The starting design is a nanobody that sits against the LytTR family transcriptional regulator DNA-binding domain-containing protein from Cohnella, using all three CDR loops and part of its framework. Every structure and every verdict on binding here is computed, not measured.

Target sequence: MNQPVTRDRNNNSEVIMMDMEDVLYIQTEDGAVVFHTPEGSFYPLIPSLSMYAKHTEALGFEKLDRTNLVNMKKVKEFDLKHGLVYFEEQISSNSRSQSAIVAFMNIGKLKEMIMTWIERNTK

Starting nanobody: EVQLVESGGGLVQAGGSLRLSCAASGFISNIKRTTWYRQAPGKEREWVAAIDSDGTTYYADSVKGRFTISRDNSKNTVYLQMNSLKPEDTAVYYCNVLRRVGSGYHEHYWGQGTQVTVSS

In silico complex, binder last:
Amino acid sequence: MNQPVTRDRNNNSEVIMMDMEDVLYIQTEDGAVVFHTPEGSFYPLIPSLSMYAKHTEALGFEKLDRTNLVNMKKVKEFDLKHGLVYFEEQISSNSRSQSAIVAFMNIGKLKEMIMTWIERNTK
Amino acid sequence: EVQLVESGGGLVQAGGSLRLSCAASGFISNIKRTTWYRQAPGKEREWVAAIDSDGTTYYADSVKGRFTISRDNSKNTVYLQMNSLKPEDTAVYYCNVLRRVGSGYHEHYWGQGTQVTVSS
């Protein structure tokens, strides 16, 4: 599924078509909807998190917090204690990698689903 | 690196109250969540209460109804009001700030902790 995006939150730059399977997660930030990818951040022309929740459900996107949608096919690690998922396996001496927030009140009910995806993604 | 400073811990009798404070030693931008954790002797650190950047609050079941987290933006300080304290609340309490750093990244800031001891 492809979506029109730009590099500019006001959509004043070149429109490109983004494959939603390449998106790590979608986040509302500072009043904008943002697509976070390994290549950086992009801004969709239609800035509606609820619209993307409906259209990406079949692609394995899940709400882990009320302000995000996370591509579970890309999740590699879950820090249950601190409420974060990562899109790369963490190596102990390494610097930061991209992450998405998991709401604390949802951790108990989401744990099994998240760990099931991680097992599938890391075998 | 910016450090968080907790204060307000101490010794209190069961049923009593304490108010913990968490202040940063410098400016922290793009804060997404501030969380109080605690660690009792021989136990793993556990989250207790959290407040998101939009003011939404969360509580662990063990403290719900007794603890209240709040934020004073004018002082860049987060508080934990602890009421009806029980001996099982005895722990070192840590403040944690989660901030957004660049595109899609997060960092944690930690305090050194403040001791809370609840005597029966």

Numbering runs sequentially along each chain, not by an antibody scheme. The binder's R33, T35, W47 and A50 gather around F104 in a target loop, while its D52 and D54 pair with target R66. CDR3 lies along target residues R96 to I101 and reaches the target's H82 and L84.

What does the replacement H108Y do in CDR3, where histidine rests against target H82 and L84? Predicted affinity rises sharply, and this design becomes the running best. The tyrosine keeps the H82 contact, binder N96 gains a hydrogen bond to H82, and binder H106 now meets L84, though binder D52 loses its salt bridge. The larger ring may seat the surrounding residues better.

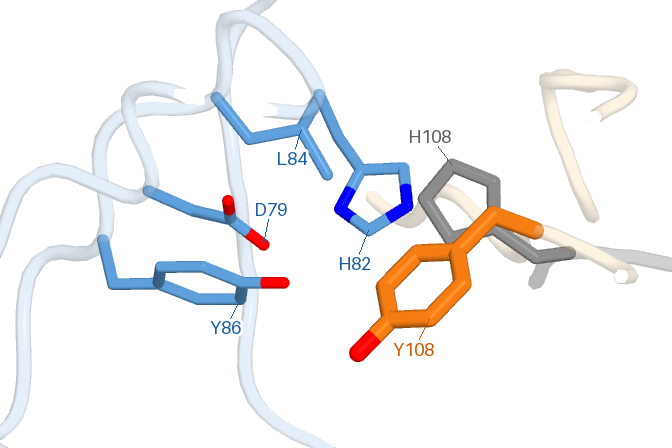
H108Y beside target D79, H82, L84 and Y86, with the old side chain gray, the new one orange and target residues blue. Dashes in these pictures mark polar contacts in a single prediction; some don't hold up in repeat predictions, and the text doesn't count them.

How do R100K and Y105I fare together in CDR3? R100 hydrogen-bonds to target Y25 and H36, touches Q27 and forms a salt bridge with E29, while Y105 lies against target S97 and Q98. The pair ranks lower than the running best and is dropped. Lysine keeps only the salt bridge, and isoleucine touches target R96 and Q98. Losing the hydrogen bonds or the broad aromatic face could be responsible.

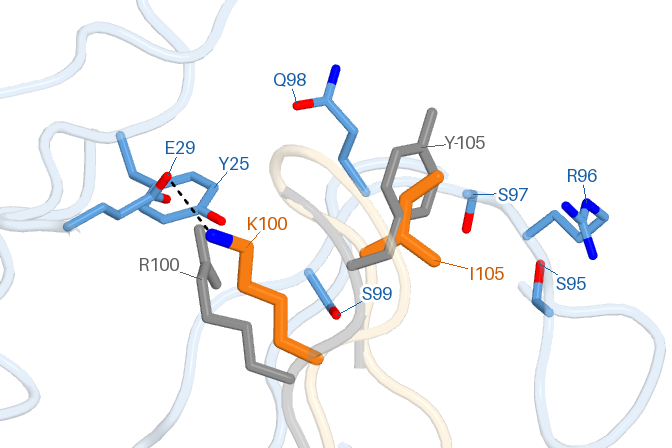
R100K and Y105I with target Y25, E29 and S95 through S99.

What follows from L98E with G104K, both in CDR3? L98 nestles against target L84 and I101, and the backbone of G104 hydrogen-bonds to target Y25 and S99. The modelled interface deteriorates severely. The variant cannot be placed reliably on the target, so its contacts are unknown. A charge between two hydrophobic side chains is a plausible cause, but the lysine may contribute too.

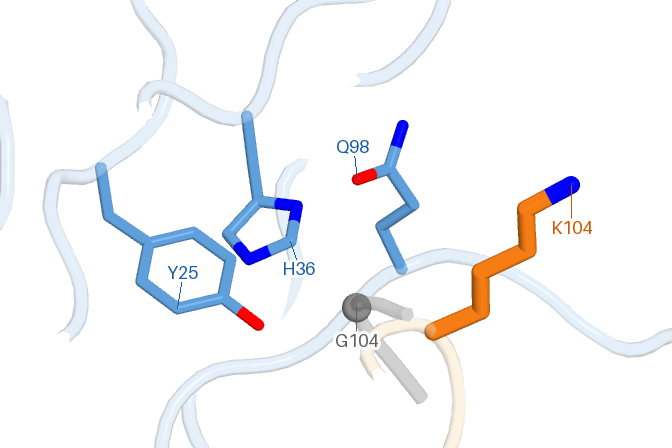
G104K near target Y25, H36 and Q98, with the variant laid onto the earlier design's pose.

What happens when K32D reverses a charge in CDR1, where lysine leans on target I101? This step is predicted to impair binding. Aspartate hardly reaches I101, and the links from binder N96 to target H82 and from binder R100 to target E29 disappear. Lysine's long hydrocarbon stem probably suits the isoleucine better than a short acid does.

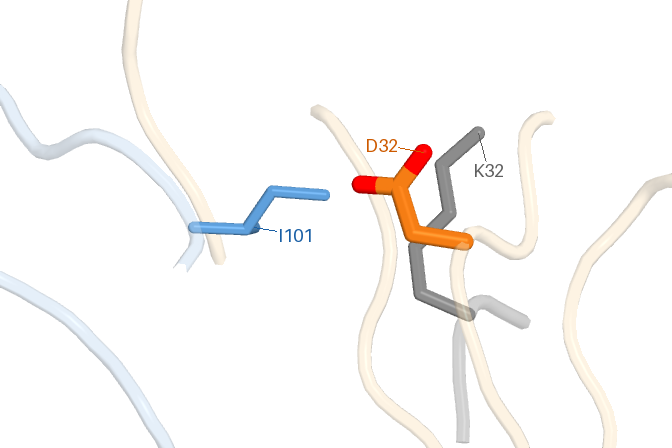
K32D next to target I101.

How does CDR2 respond to T56I and Y58A? In the running best, T56 has no consistent partner, while Y58 contacts target F104 and M105. The modelled interface improves, and both replacements join H108Y in the running best. I56 grazes target R66 and M105, A58 keeps both of the tyrosine's partners, and binder D52 regains its salt bridge with R66. Less bulk at position 58 may let the loop settle, although neither replacement is tested alone.

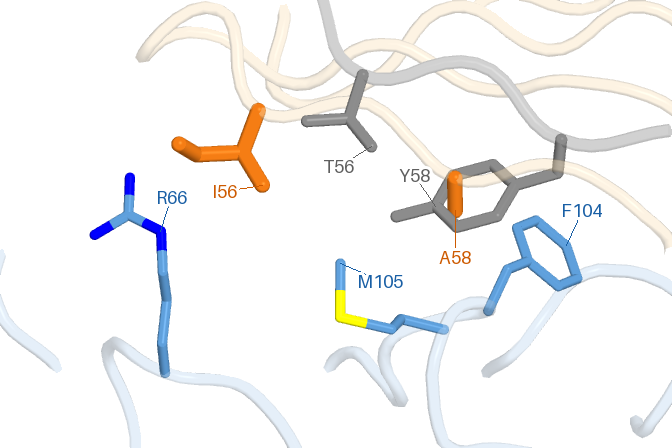
T56I and Y58A with target R66, F104 and M105.

What is the effect of H106K in CDR3? The histidine touches target L84 and I101 and hydrogen-bonds to both the backbone and side chain of target S99. Predicted affinity falls, so histidine stays. Lysine keeps I101 and the backbone bond, and adds a bond to target Y25, but gives up L84 and the S99 side chain. A compact polar ring seems to fit this mixed surface better than a flexible charged chain.

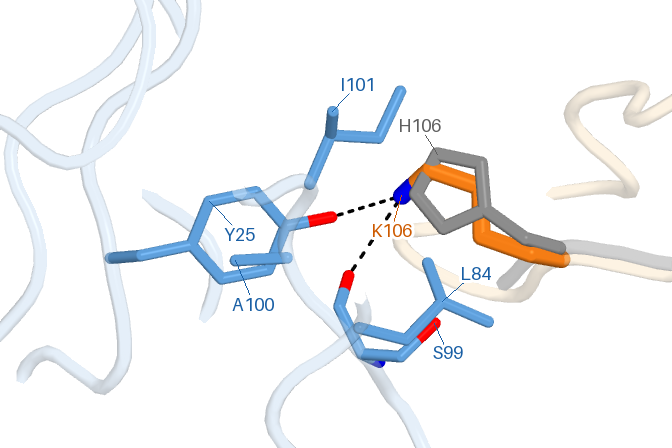
H106K among target Y25, L84, S99, A100 and I101.

Where do K32Y and A50G leave the design? K32 rests on target I101, and A50 in CDR2 only brushes target F104. The variant ranks far lower. Tyrosine retains I101 and adds hydrogen bonds to target Q27 and T67, but glycine has no lasting contact, and framework residues Y37 and R45 lose their packing against target K81. The new bonds evidently fail to offset the cost, which this step cannot assign to either replacement.

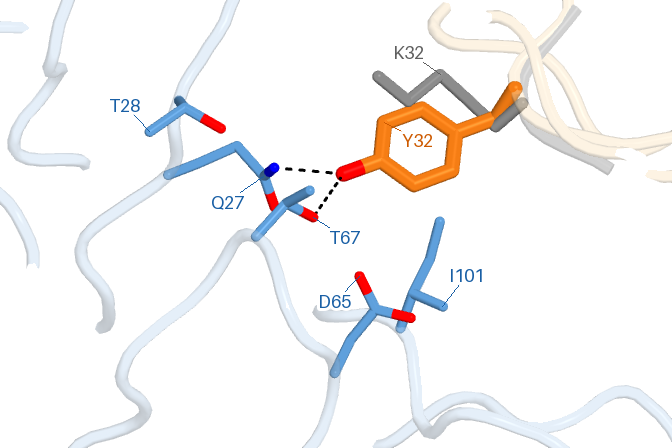
K32Y with target Q27, T28, D65, T67 and I101.

What comes of shortening two CDR3 side chains with R100S and V101A? R100 now lies against target E29 and forms a salt bridge with D30, while V101 skims target R96. Predicted affinity is essentially unchanged, and the running best stands. Neither new residue holds a contact, so the old ones appear dispensable, perhaps because water competes well for the charged groups.

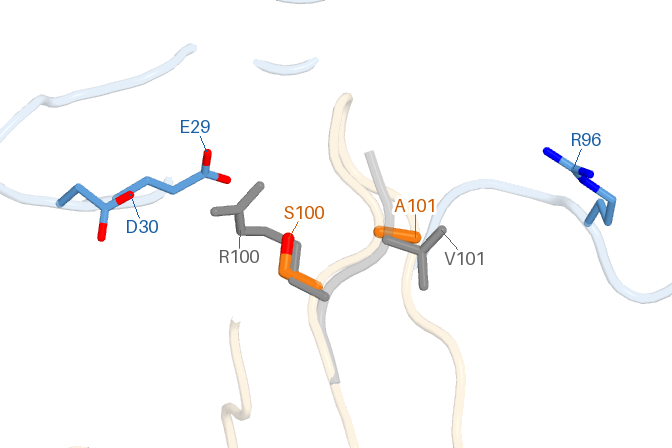
R100S and V101A near target E29, D30 and R96.

And what of R100P combined with Y108N? The arginine engages target E29 and D30, and the tyrosine now covers both target H82 and L84. Together the replacements are predicted to diminish binding greatly. Proline finds no stable partner, and asparagine makes only glancing contact with L84. Since the previous step removes the arginine without a net penalty, the lost ring or proline's constraint on the backbone is the likelier cause.

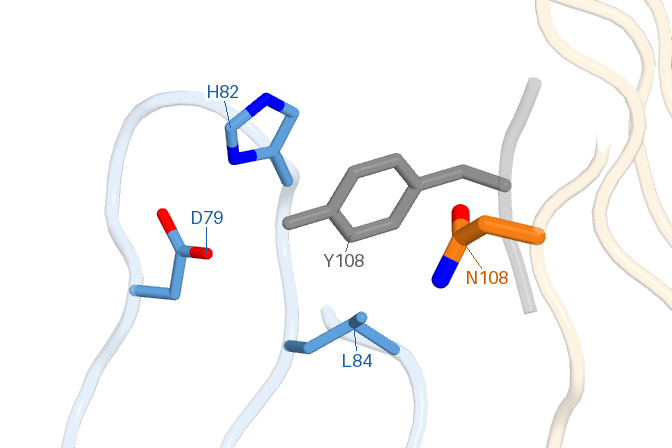
Y108N beside target D79, H82 and L84.

How do two amides, D54N and Y108Q, compare with the running best? D54 in CDR2 lies against target R66 in a salt bridge, and Y108 spans target H82 and L84. This design ranks lower. Neutral N54 scarcely meets R66, and Q108 holds H82 but not L84. The missing charge pair and the reduced hydrophobic cover could each contribute.

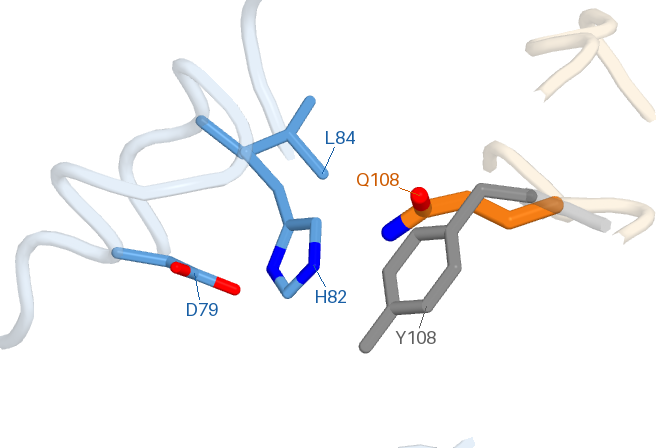
Y108Q beside target D79, H82 and L84.

What does A50G do alone, given alanine's faint contact with target F104? The modelled interface deteriorates. Glycine still just brushes F104, so the local contacts explain little, but binder Y37 and R45 again lose their packing against target K81. The methyl group may steady this face of the nanobody. The loss is milder than with K32Y included, suggesting that the tyrosine adds a cost in that pair.

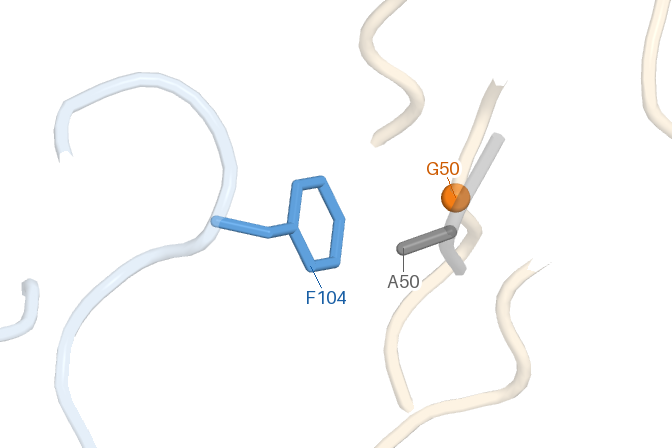
A50G next to target F104.

What changes with A58L and H106Y? A58 touches target F104 and M105, while H106 contacts target L84 and I101 and hydrogen-bonds to S99. Predicted affinity falls steeply. Leucine keeps alanine's partners, and tyrosine lies against L84, S99 and I101, bonding to S99 through its own backbone. With so many contacts surviving, crowding or altered hydrogen bonding may be to blame.

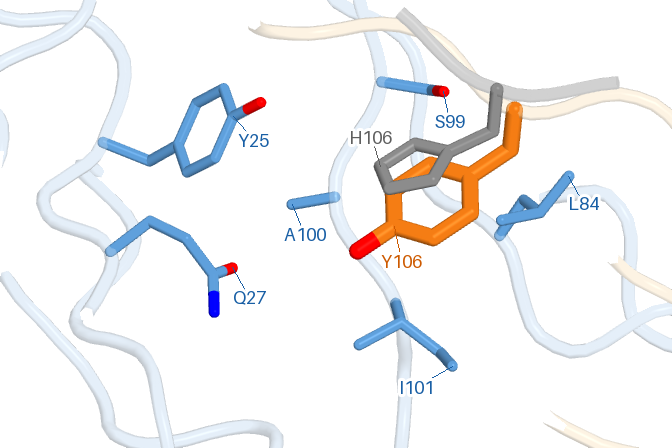
H106Y among target Y25, Q27, L84 and S99 through I101.

How does A58L fare by itself, in place of the alanine against target F104 and M105? It ranks far lower, so leucine is enough for a large loss, and the effect of H106Y remains unresolved. Leucine touches the same partners, while binder Y37 and R45 lose packing against target K81. Its branched bulk may shift the nanobody, though the contacts do not account for the size of the drop.

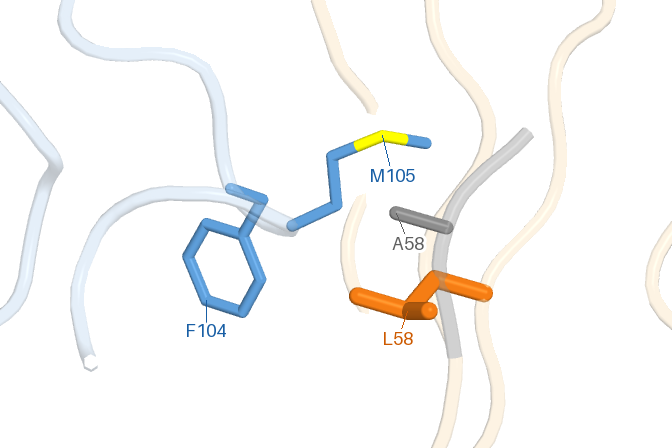
A58L with target F104 and M105.

What happens when Y108H puts the starting histidine in place of the tyrosine on target H82 and L84? The reversal is predicted to impair binding. Histidine touches only H82, and binder Y37 and R45 no longer lie against target K81. This agrees with the first step and with both amide variants, suggesting that the site prefers a large aromatic ring.

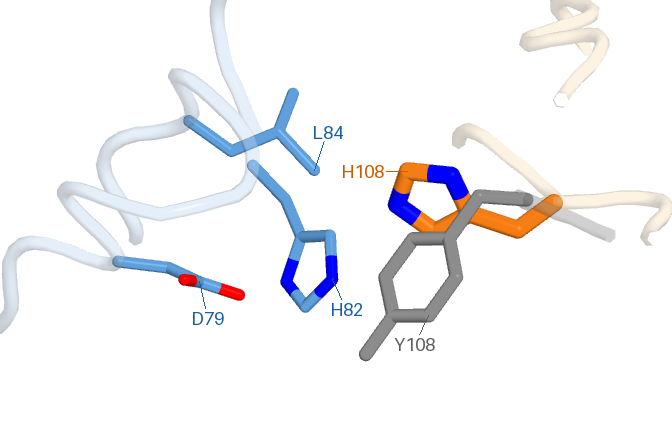
Y108H beside target D79, H82 and L84.

What does G104F do in CDR3, where the glycine backbone bonds to target Y25 and S99? The design ranks about level with the running best and is not carried forward. The phenylalanine trades those bonds for contact with target S97 and Q98, while binder R100 gains hydrogen bonds to target Y25, H36 and the backbone of S99. The gains and losses probably cancel.

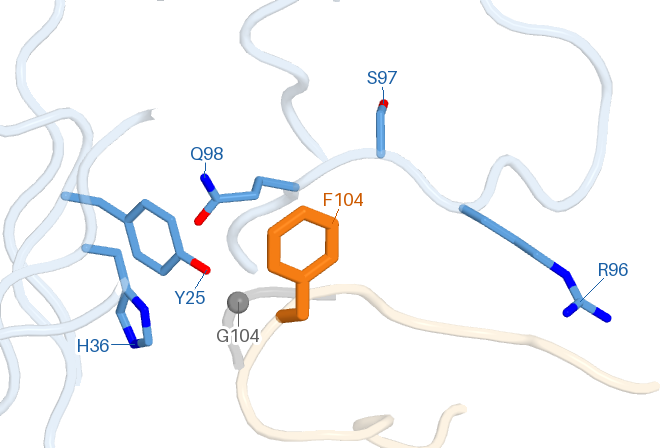
G104F with target Y25, H36, R96, S97 and Q98.

The best design overall carries T56I, Y58A and H108Y. It ranks far higher than the start, and its interface is predicted with confidence.

Final nanobody: EVQLVESGGGLVQAGGSLRLSCAASGFISNIKRTTWYRQAPGKEREWVAAIDSDGITAYADSVKGRFTISRDNSKNTVYLQMNSLKPEDTAVYYCNVLRRVGSGYHEYYWGQGTQVTVSS

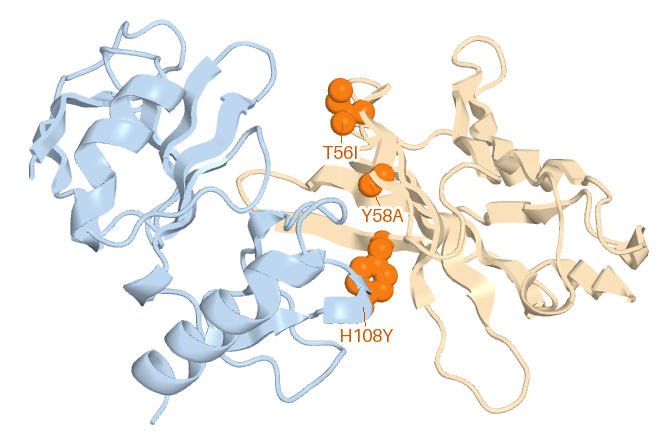
The whole final complex, with the target pale blue, the binder pale orange and side chains that differ from the start as orange spheres.

Against this target, the predictions favor tyrosine at binder position 108, over target H82 and L84, and histidine at 106, where it combines nonpolar contact with hydrogen bonds to target S99. Around target F104 and M105, they favor alanine at binder positions 50 and 58, the latter introduced together with I56. Binder R33, T35 and W47 also surround target F104, but are never varied. Binder K32 suits target I101. Keeping a hydrophobic binder L98 against target L84 and I101, an aromatic Y105 along target R96 to Q98, and an acidic D54 at target R66 also looks favorable, though that evidence comes only from paired replacements.

Binder positions 100, 101 and 104 allow some freedom, since R100S with V101A, or G104F alone, leaves predicted affinity about the same. The predictions argue against leucine at 58, glycine at 50, aspartate or probably tyrosine at 32, lysine at 106, smaller polar side chains at 108 and, less certainly, a charge at 98.